The target is a MarR family transcriptional regulator / GNAT acetyltransferase from Sandaracinus amylolyticus, possibly just one domain of it.

Target sequence: MTTSTTTVPTGERDALRLRASLQRVVRLSGALEPDRTACGLDLSPSHAHALMLLASAPERSLAPRDLAGALGLDKSSATRLVQRMTDAGHLEAARDAENARFVRLALTAKGARAARTVERASLERHARLVAAIPRRERARVLGAIEILAEAMAAVPPGGEG

Starting nanobody, numbered sequentially along the chain: DVQLVESGGGLVQAGGSLGLSCAASGTISSLYLMGWYRQAPGKQREMVATSTGSGNTTYADSAKGRFTISRDNAKNTVYLQMNSLKPEDTAVYYCNYLELYGLERIGDYWGQGTQVTVSS

Backbone model:
């Protein structure tokens, strides 16, 4: 192949616009996190997140390492979270159905009920956000977010400064 | 440490019933799992039934419909009621207590085992 003459477009205007828009969305996104006050439960954000994660998992359970990894918590933070969830009656130990040498962390019936409350509050908040988008723009906004998410997944995480 | 006291076991005719009991004592964790395992001669130890602290149960296929695990949380005791026993149920039955703290298994305790023999 002969020498490449391709130059990377600066795209600086689009890049600056994207960065500014994402930064604003991130700043505003606190209204989308599970709100323990709105759902009537006194739960930390990590506790509410763990409930929803476990509720969507097979058998409402995960191996301990998988739970910590999915939450992005270090070992000490995950340990404290598991203890708080256990003390609240939301979590218990169970054997893995296919390999009895392994243990999983599973929602109790009380934990599953709490997870449904958190999920309902989360869905209500997102429904209010959708309602705040002009009706004729909703499909476009949702489609654009999906396209952006796919683009972000395709770009390897770089050494950002 | 946790100590396990098993009771029950013995000889029973095919079609009969037998109840096993296992009480845990000592320093009891808030996050633990108890259950019953068995080992027949020449075979690997296998899970029979487990019970979570909230009473949810898991059974091996060979036990479903015939065996029932239950627990008394006030006594930290699990029971295994075995009905419609078959000669292939003959094994040493072991109580297990598995203890966790956070993400870590910190104790894995086994009873001495009790022989169950089902005669034809």
């Amino acid at each position: 192949m002969t020498t490449s003459t391709t130059t990377v477009p600066t795209g600086e205007r689009d890049a600056l616009r994207l960065r500014a828009s994402l930064q604003r969305v991130v700043r505003l996104s606190g209204a989308l996190e599970p709100d323990r006050t709105a759902c009537g439960l006194d739960l930390s954000p990590s506790h509410a997140h763990a409930l929803m994660l476990l509720a969507s998992a097979p058998e409402r359970s995960l191996a301990p390492r998988d739970l910590a990894g999915a939450l992005g918590l270090d070992k000490s933070s995950a340990t404290r979270l598991v203890q708080r969830m256990t003390d609240a009656g939301h979590l218990e130990a169970a054997r893995d159905a296919e390999n009895a040498r392994f243990v999983r962390l599973a929602l109790t019936a009380k934990g599953a009920r709490a997870a449904r409350t958190v999920e309902r509050a989360s869905l209500e908040r997102h429904a209010r956000l959708v309602a705040a988008i002009p009706r004729r723009e909703r499909a476009r906004v949702l489609g654009a977010i999906e396209i952006l998410a796919e683009a972000m997944a395709a770009v390897p995480p770089g050494g950002e400064g | 440490d946790v100590q396990l006291v098993e009771s029950g076991g013995g000889l029973v005719q095919a079609g009969g019933s037998l109840g096993l009991s296992c009480a845990a004592s000592g320093t009891i964790s808030s996050l633990y799992l108890m259950g019953w395992y068995r080992q027949a001669p020449g075979k690997q130890r296998e899970m029979v039934a487990t019970s979570t602290g909230s009473g949810n149960t898991t059974y091996a296929d060979s036990a479903k419909g015939r065996f029932t695990i239950s627990r008394d949380n006030a006594k930290n005791t699990v029971y295994l009621q075995m009905n419609s026993l078959k000669p292939e149920d003959t094994a040493v039955y072991y109580c297990n207590y598995l203890e966790l703290y956070g993400l870590e298994r910190i104790g894995d305790y086994w009873g001495q085992g009790t022989q169950v023999t089902v005669s034809s």

All structures and all gains or losses in binding described here are computed, and none has been checked by experiment.

What does p.Tyr32Val/p.Gly53Asp do to the starting nanobody? Its Tyr32, in CDR1, only grazes target Ala93, and its Gly53, in CDR2, grazes target Glu92.

Result: The pair is expected to hurt, and the starting design remains the current lead. No reliable binding pose emerges. Aspartate may be repelled by Glu92, though losing the aromatic ring could also matter.

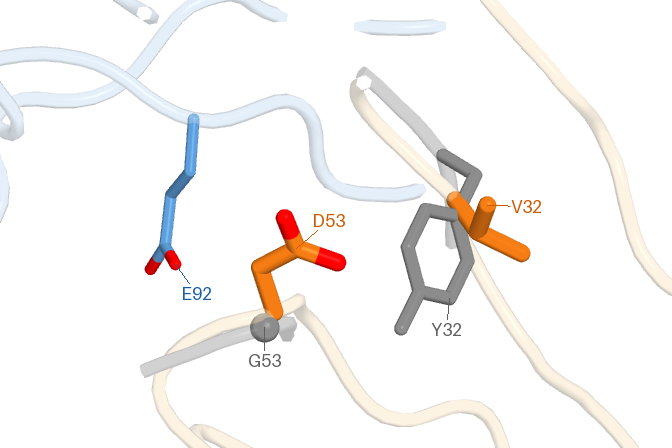
Close-up of p.Tyr32Val/p.Gly53Asp near target Glu92, with old side chains in gray, new ones in orange and target residues in blue. Throughout, dashed lines are the polar contacts of just the one model drawn; the text follows the consensus of the predictions, so the two can differ.

How does p.Leu31Pro/p.Leu33Trp/p.Leu98Ile fare? In CDR1, Leu31 rests against target Thr86, Glu92 and Ala93, and Leu33 lies along the target strand from Ala93 to Arg95. Leu98, in CDR3, touches target Val103.

Result: This design is a poorer predicted binder, with no dependable placement on the target. Proline could distort CDR1 and tryptophan could crowd the strand, but the three effects cannot be separated.

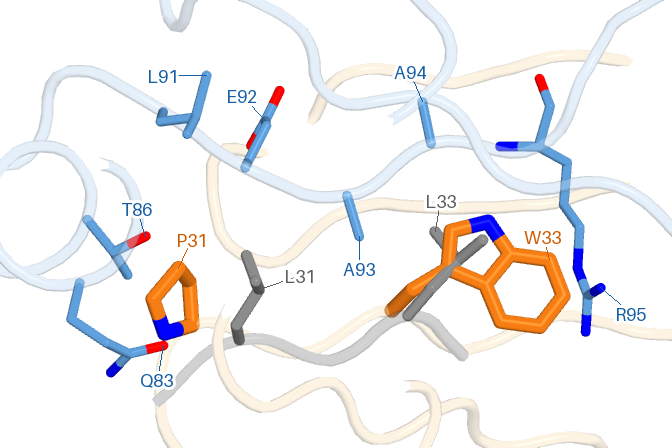
p.Leu31Pro and p.Leu33Trp laid onto the earlier pose, beside target Thr86 and Leu91 to Arg95.

What about p.Leu33Ile alone? The leucine it replaces covers target Ala93, Ala94 and Arg95.

Result: The mutation is expected to help greatly, and this design becomes the current lead. Ile33 keeps those contacts and adds target Val103. Isoleucine is the same size as leucine but branches nearer the backbone, which probably fits this nonpolar patch more snugly.

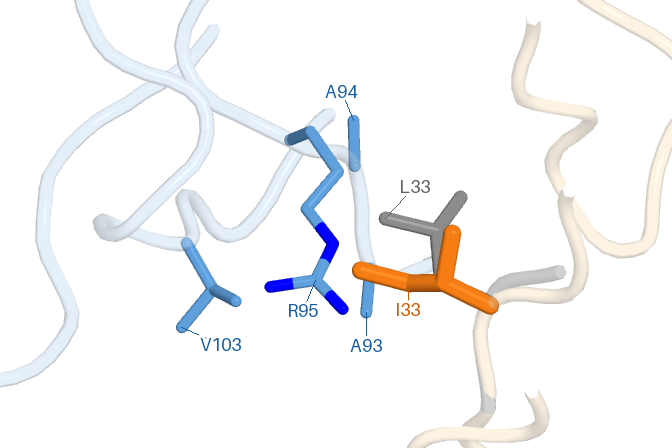
p.Leu33Ile with target Ala93, Ala94, Arg95 and Val103.

Now what happens with p.Tyr32Arg/p.Thr52Ile/p.Ser54Arg? Tyr32 brushes target Ala93. In CDR2, Thr52 and Ser54 both hydrogen-bond to target Glu92, and Thr52 also leans on Glu92 and Ala94.

Result: By the model, this design is far less likely to bind, and it is set aside. Its pose is uncertain. Both hydroxyls serving Glu92 are gone, and a nearby positive charge may be no substitute for short, well-aimed hydrogen bonds.

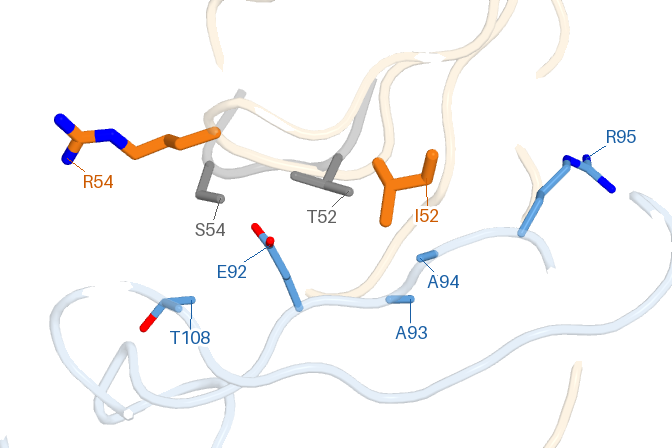
p.Thr52Ile and p.Ser54Arg with target Glu92 to Arg95 and Thr108.

What is the effect of p.Glu104Val? This CDR3 glutamate lies against Lys75, on a target helix, and forms a salt bridge with it.

Result: The change is predicted to be damaging, so Glu104 stays. Valine makes only glancing contact with Lys75. Being short and uncharged, it cannot pair with the lysine, which likely explains the loss.

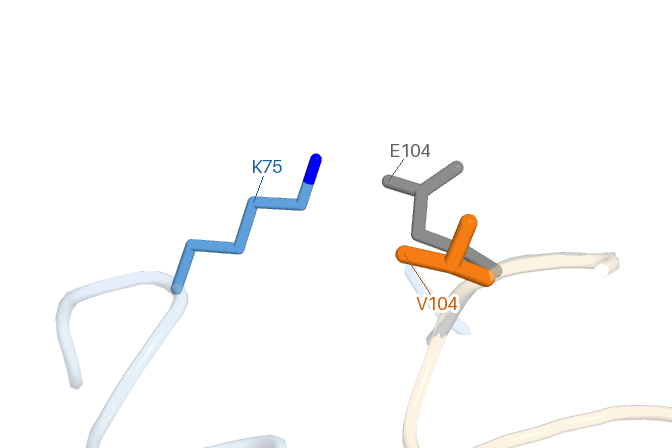
p.Glu104Val beside target Lys75.

How does CDR3 respond to p.Leu100Tyr/p.Tyr101Phe/p.Glu104Ser? Leu100 touches target Val103, Tyr101 rests on the helix at target Thr79 and Gln83, and Glu104 pairs with target Lys75.

Result: A much poorer predicted binder emerges, and the current lead is unchanged. The model cannot settle on a pose. Serine, like valine, gives up the charge that suits Lys75, while the extra bulk at 100 or the missing hydroxyl at 101 may add to the cost.

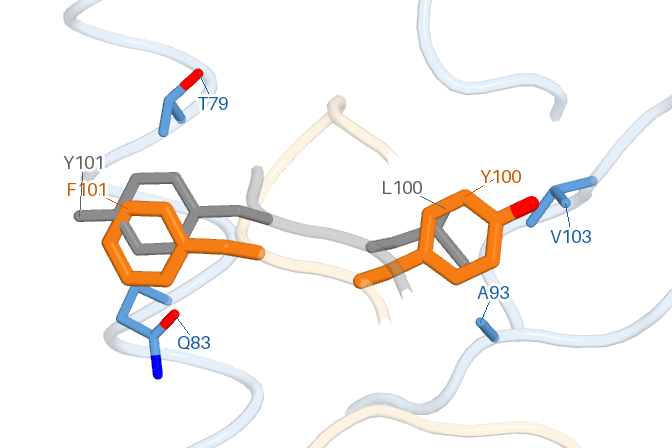
p.Leu100Tyr and p.Tyr101Phe with target Thr79, Gln83, Ala93 and Val103.

What should we expect of p.Thr58Ile/p.Ile106Val? Neither Thr58 in CDR2 nor Ile106 in CDR3 has a consistent contact with the target.

Result: The pair is predicted to be advantageous, and both mutations enter the current lead. Ile58 reaches target Arg95 and the loop residue Ala97, whereas Val106 still has no consistent partner. Added hydrophobic contact at 58 is a plausible cause, although neither mutation is tested alone.

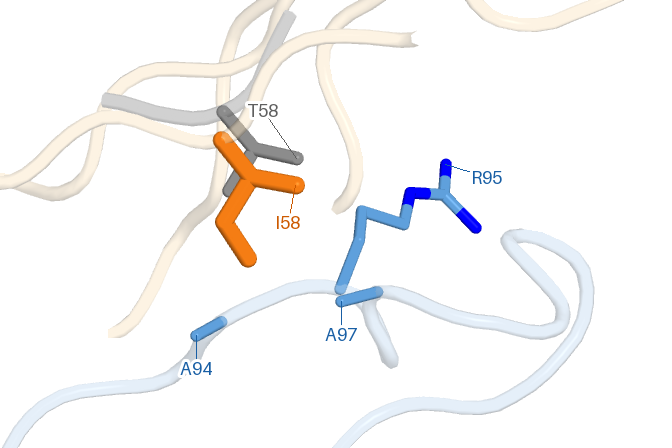
p.Thr58Ile with target Ala94, Arg95 and Ala97.

What does p.Ile33Glu do? Ile33 sits against target Ala93, Ala94, Arg95 and Val103.

Result: It is expected to hurt badly, and isoleucine is kept. No trustworthy pose is found. Although Arg95 offers an opposite charge, the surface here is largely nonpolar, and burying a carboxylate against it probably costs more than any pairing repays.

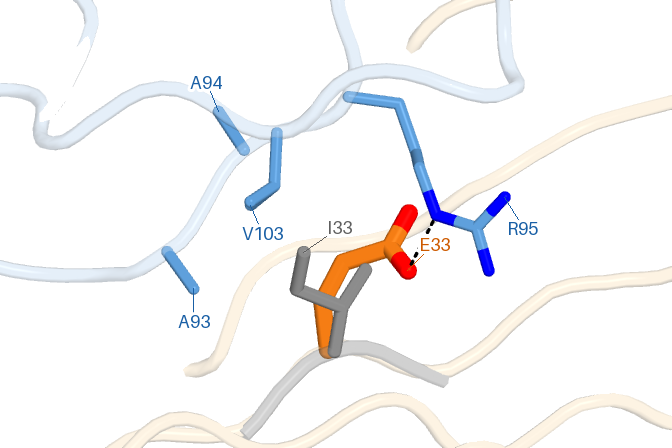
p.Ile33Glu with target Ala93 to Arg95 and Val103.

Where does p.Ser54Lys/p.Ile58Leu/p.Leu98Pro take us? Ser54 hydrogen-bonds to target Glu92 and Ile58 touches target Arg95 and Ala97. In the current lead, Leu98 also lies against Arg95.

Result: The combination is predicted to be severely damaging and is dropped. The binder has no well-defined position. Lysine removes the serine hydroxyl, and proline may bend the base of CDR3; the effect of leucine at 58 cannot be read separately.

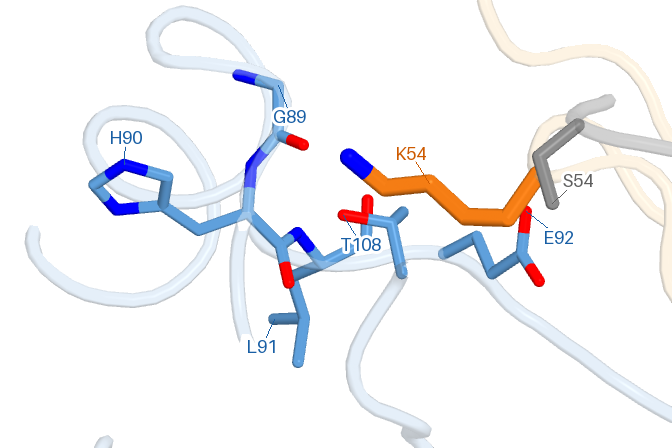
p.Ser54Lys laid onto the earlier pose, near target Gly89 to Glu92 and Thr108.

And how about p.Thr50Ser/p.Leu98Arg/p.Tyr101Leu? Thr50, in CDR2, and Leu98 both press on target Arg95, while Tyr101 covers target Thr79 and Gln83.

Result: This design is much less likely to bind, by the model, and the current lead stands. There is no credible pose to inspect. Arg98 would put a positive charge beside Arg95, and the smaller residues at 50 and 101 may cover less of the target.

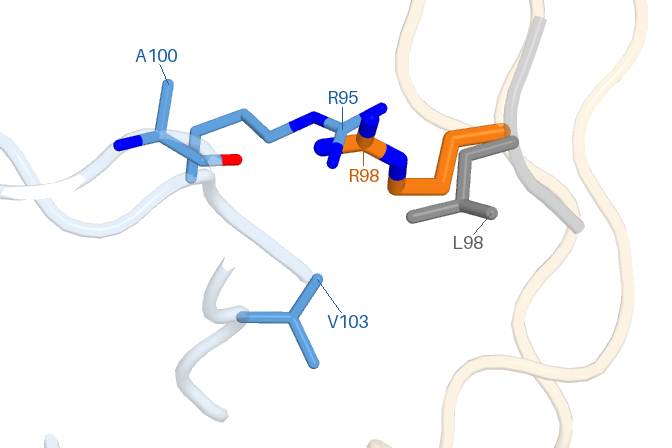
p.Leu98Arg laid onto the earlier pose, with target Arg95, Ala100 and Val103.

What follows from p.Gly53Lys/p.Ser54Ala/p.Ile58Trp? Gly53 skims target Glu92, Ser54 holds it through backbone and side-chain hydrogen bonds, and Ile58 meets target Arg95 and Ala97.

Result: These mutations are expected to hurt and are not kept. Lys53 hardly touches Glu92, and Ala54 retains only the backbone hydrogen bond. Trp58 contacts target Ala100 instead of its former partners, while binder Asn96 and Leu98 lose their hold on Arg95. The large ring may disturb the packing around that arginine, and the missing hydroxyl may contribute.

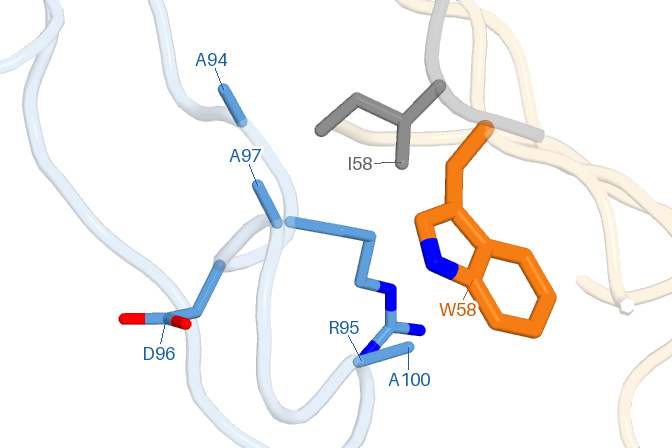
p.Ile58Trp with target Ala94 to Ala97 and Ala100.

What comes of p.Gly102Tyr? This CDR3 glycine makes a backbone hydrogen bond to target Gln83.

Result: The design is a far poorer predicted binder, so Gly102 remains. Tyr102 lies against target Lys75, and the backbone bond is lost. Contacts shift widely: binder Ser30 gains a hydrogen bond to Gln83, Leu98 gains Val103 and Leu100 trades Ala93 for Pro64, while Met47 leaves Ala100 and Ile58 leaves Ala97. Glycine probably lets the loop approach the helix in a way that a bulky residue cannot.

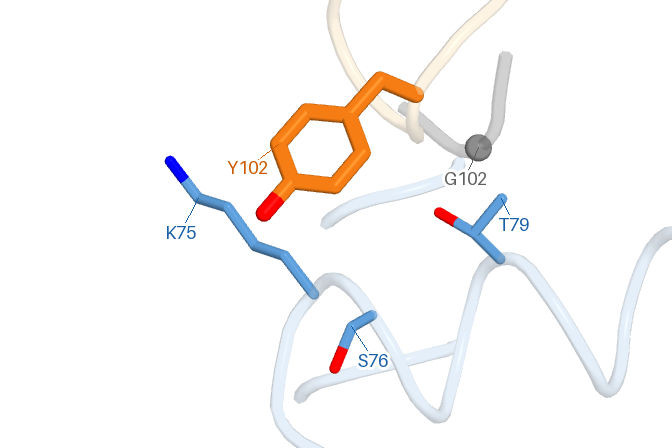
p.Gly102Tyr with target Lys75, Ser76 and Thr79, the old binder laid onto the new pose.

How does p.Leu31His turn out? Leu31 spans target Thr86 on the helix and Glu92 and Ala93 on the strand.

Result: By the model, binding becomes less likely, and leucine is retained. His31 touches Thr86 and Ala93 but not Glu92. Binder Ile33 loses target Val103, though binder Leu103 gains target Val82. A flat, polar ring seems to fill this junction less well than leucine.

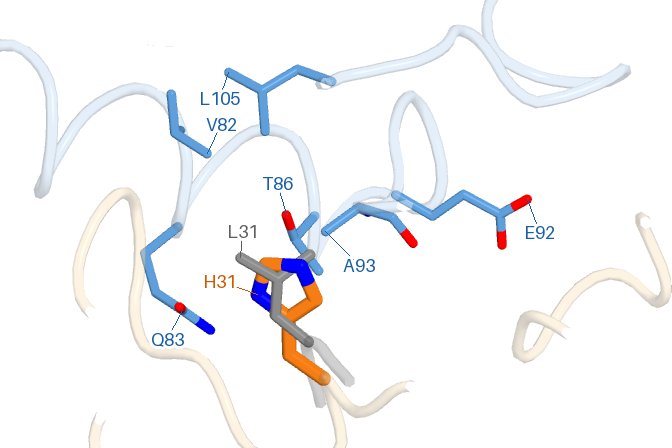
p.Leu31His with target Val82, Gln83, Thr86, Glu92, Ala93 and Leu105.

What does the model make of p.Ser54Arg/p.Asn96Glu? Ser54 hydrogen-bonds to target Glu92, and Asn96, in CDR3, hydrogen-bonds to target Arg95.

Result: The pair is predicted to be highly damaging and is discarded. Glu96 does form a salt bridge with Arg95, but binder Leu98 loses contact with that arginine. Arg54 lies against Glu92 and target Thr108 without the serine's hydrogen bonds. Those lost interactions may outweigh the new charge pair, though neither mutation can be blamed alone.

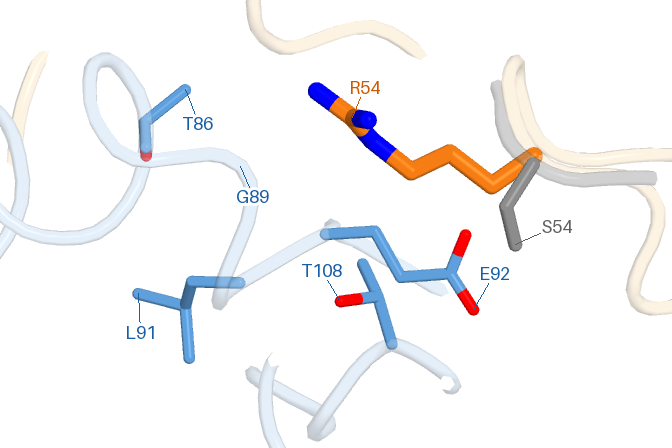
p.Ser54Arg with target Thr86, Gly89, Leu91, Glu92 and Thr108.

What about p.Leu31Thr? Here again the leucine starts out touching target Thr86, Glu92 and Ala93.

Result: This mutation is expected to hurt a great deal, and the current lead holds. Thr31 reaches only Thr86. Binder Ile33 loses Arg95 and Val103, and Glu104 no longer packs against Lys75, although binder Leu103 picks up Val82. Together with histidine, this suggests that leucine's nonpolar reach helps seat the neighboring residues too.

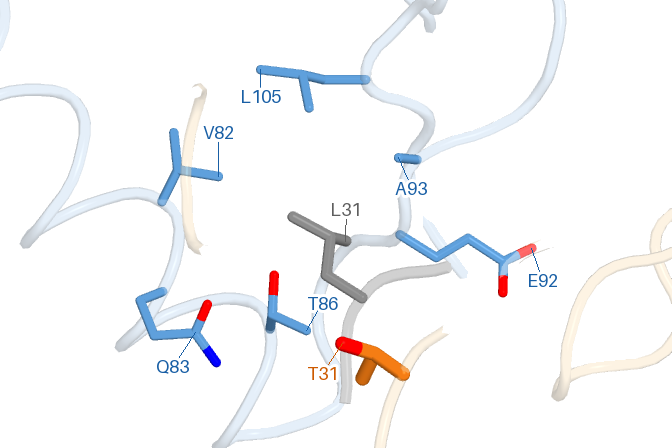
p.Leu31Thr with target Val82, Gln83, Thr86, Glu92, Ala93 and Leu105.

How does p.Ser30Lys/p.Gly53Arg/p.Leu103Ile fare? Ser30, in CDR1, lightly touches target Gln83, Thr86 and Asp87, and Gly53 skims target Glu92. Leu103, in CDR3, rests on target Pro64 and Ala78.

Result: This is a better predicted binder and becomes the current lead. Ile103 keeps Pro64 and Ala78 and adds Lys75, while binder Leu100 loses Ala93. Lys30 only brushes Thr86 and Asp87, as Arg53 does Glu92, and neither forms a salt bridge. Closer packing at 103 or general attraction to these acidic residues could account for the gain, but no single mutation can take the credit.

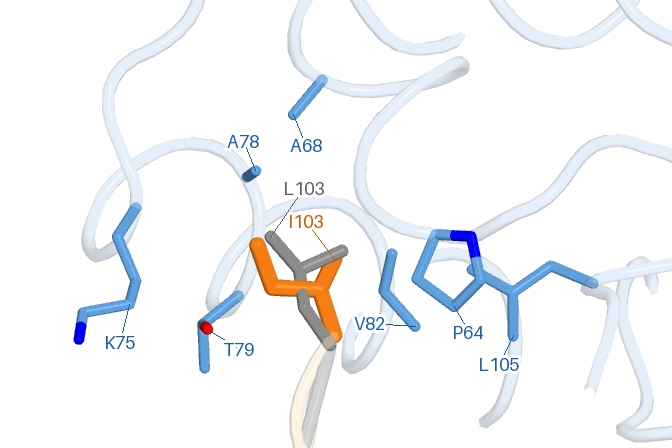
p.Leu103Ile with target Pro64, Ala68, Lys75, Ala78, Thr79, Val82 and Leu105.

That design is the best overall. It carries p.Ser30Lys/p.Leu33Ile/p.Gly53Arg/p.Thr58Ile/p.Leu103Ile/p.Ile106Val and is a far better predicted binder than the start, with a confidently modelled interface.

Final sequence: DVQLVESGGGLVQAGGSLGLSCAASGTISKLYIMGWYRQAPGKQREMVATSTRSGNTIYADSAKGRFTISRDNAKNTVYLQMNSLKPEDTAVYYCNYLELYGIERVGDYWGQGTQVTVSS

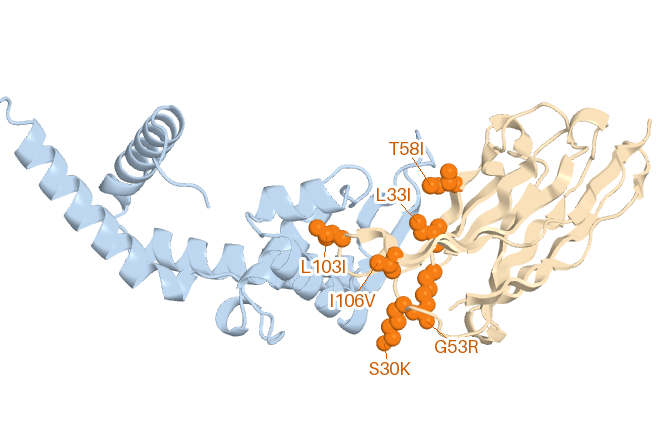
The whole final complex, with the target in pale blue, the binder in pale orange and the side chains that differ from the start as orange spheres.

So what does this target want from a binder? Along its strand from Glu92 to Arg95, the predictions favor medium-sized aliphatic side chains: leucine at binder position 31 and isoleucine at 33, the best-supported choices, and probably isoleucine at 58. Target Glu92 appears to prefer the small hydroxyl residues Thr52 and Ser54, since every design replacing either fares worse, though always alongside other mutations. Target Arg95 is held by hydrogen bonds from framework Tyr37 and from Asn96, and by packing from Thr50 and Leu98.

On the helical side, the modelled interface places the binder's Tyr101 over Thr79 and Gln83, Gly102 close enough for a backbone bond to Gln83, Ile103 against Pro64, Lys75 and Ala78, and an acid at 104 to pair with Lys75. Positive residues at the peripheral positions 30 and 53 appear compatible, but their individual value is unknown.

The predictions argue against histidine or threonine at 31, an acid at 33, bulk at 102 and loss of the charge at 104. With less certainty, they also disfavor proline at 31 or 98, tryptophan at 33 or 58, arginine at 98, and trading the hydroxyl at 54 for a long basic side chain.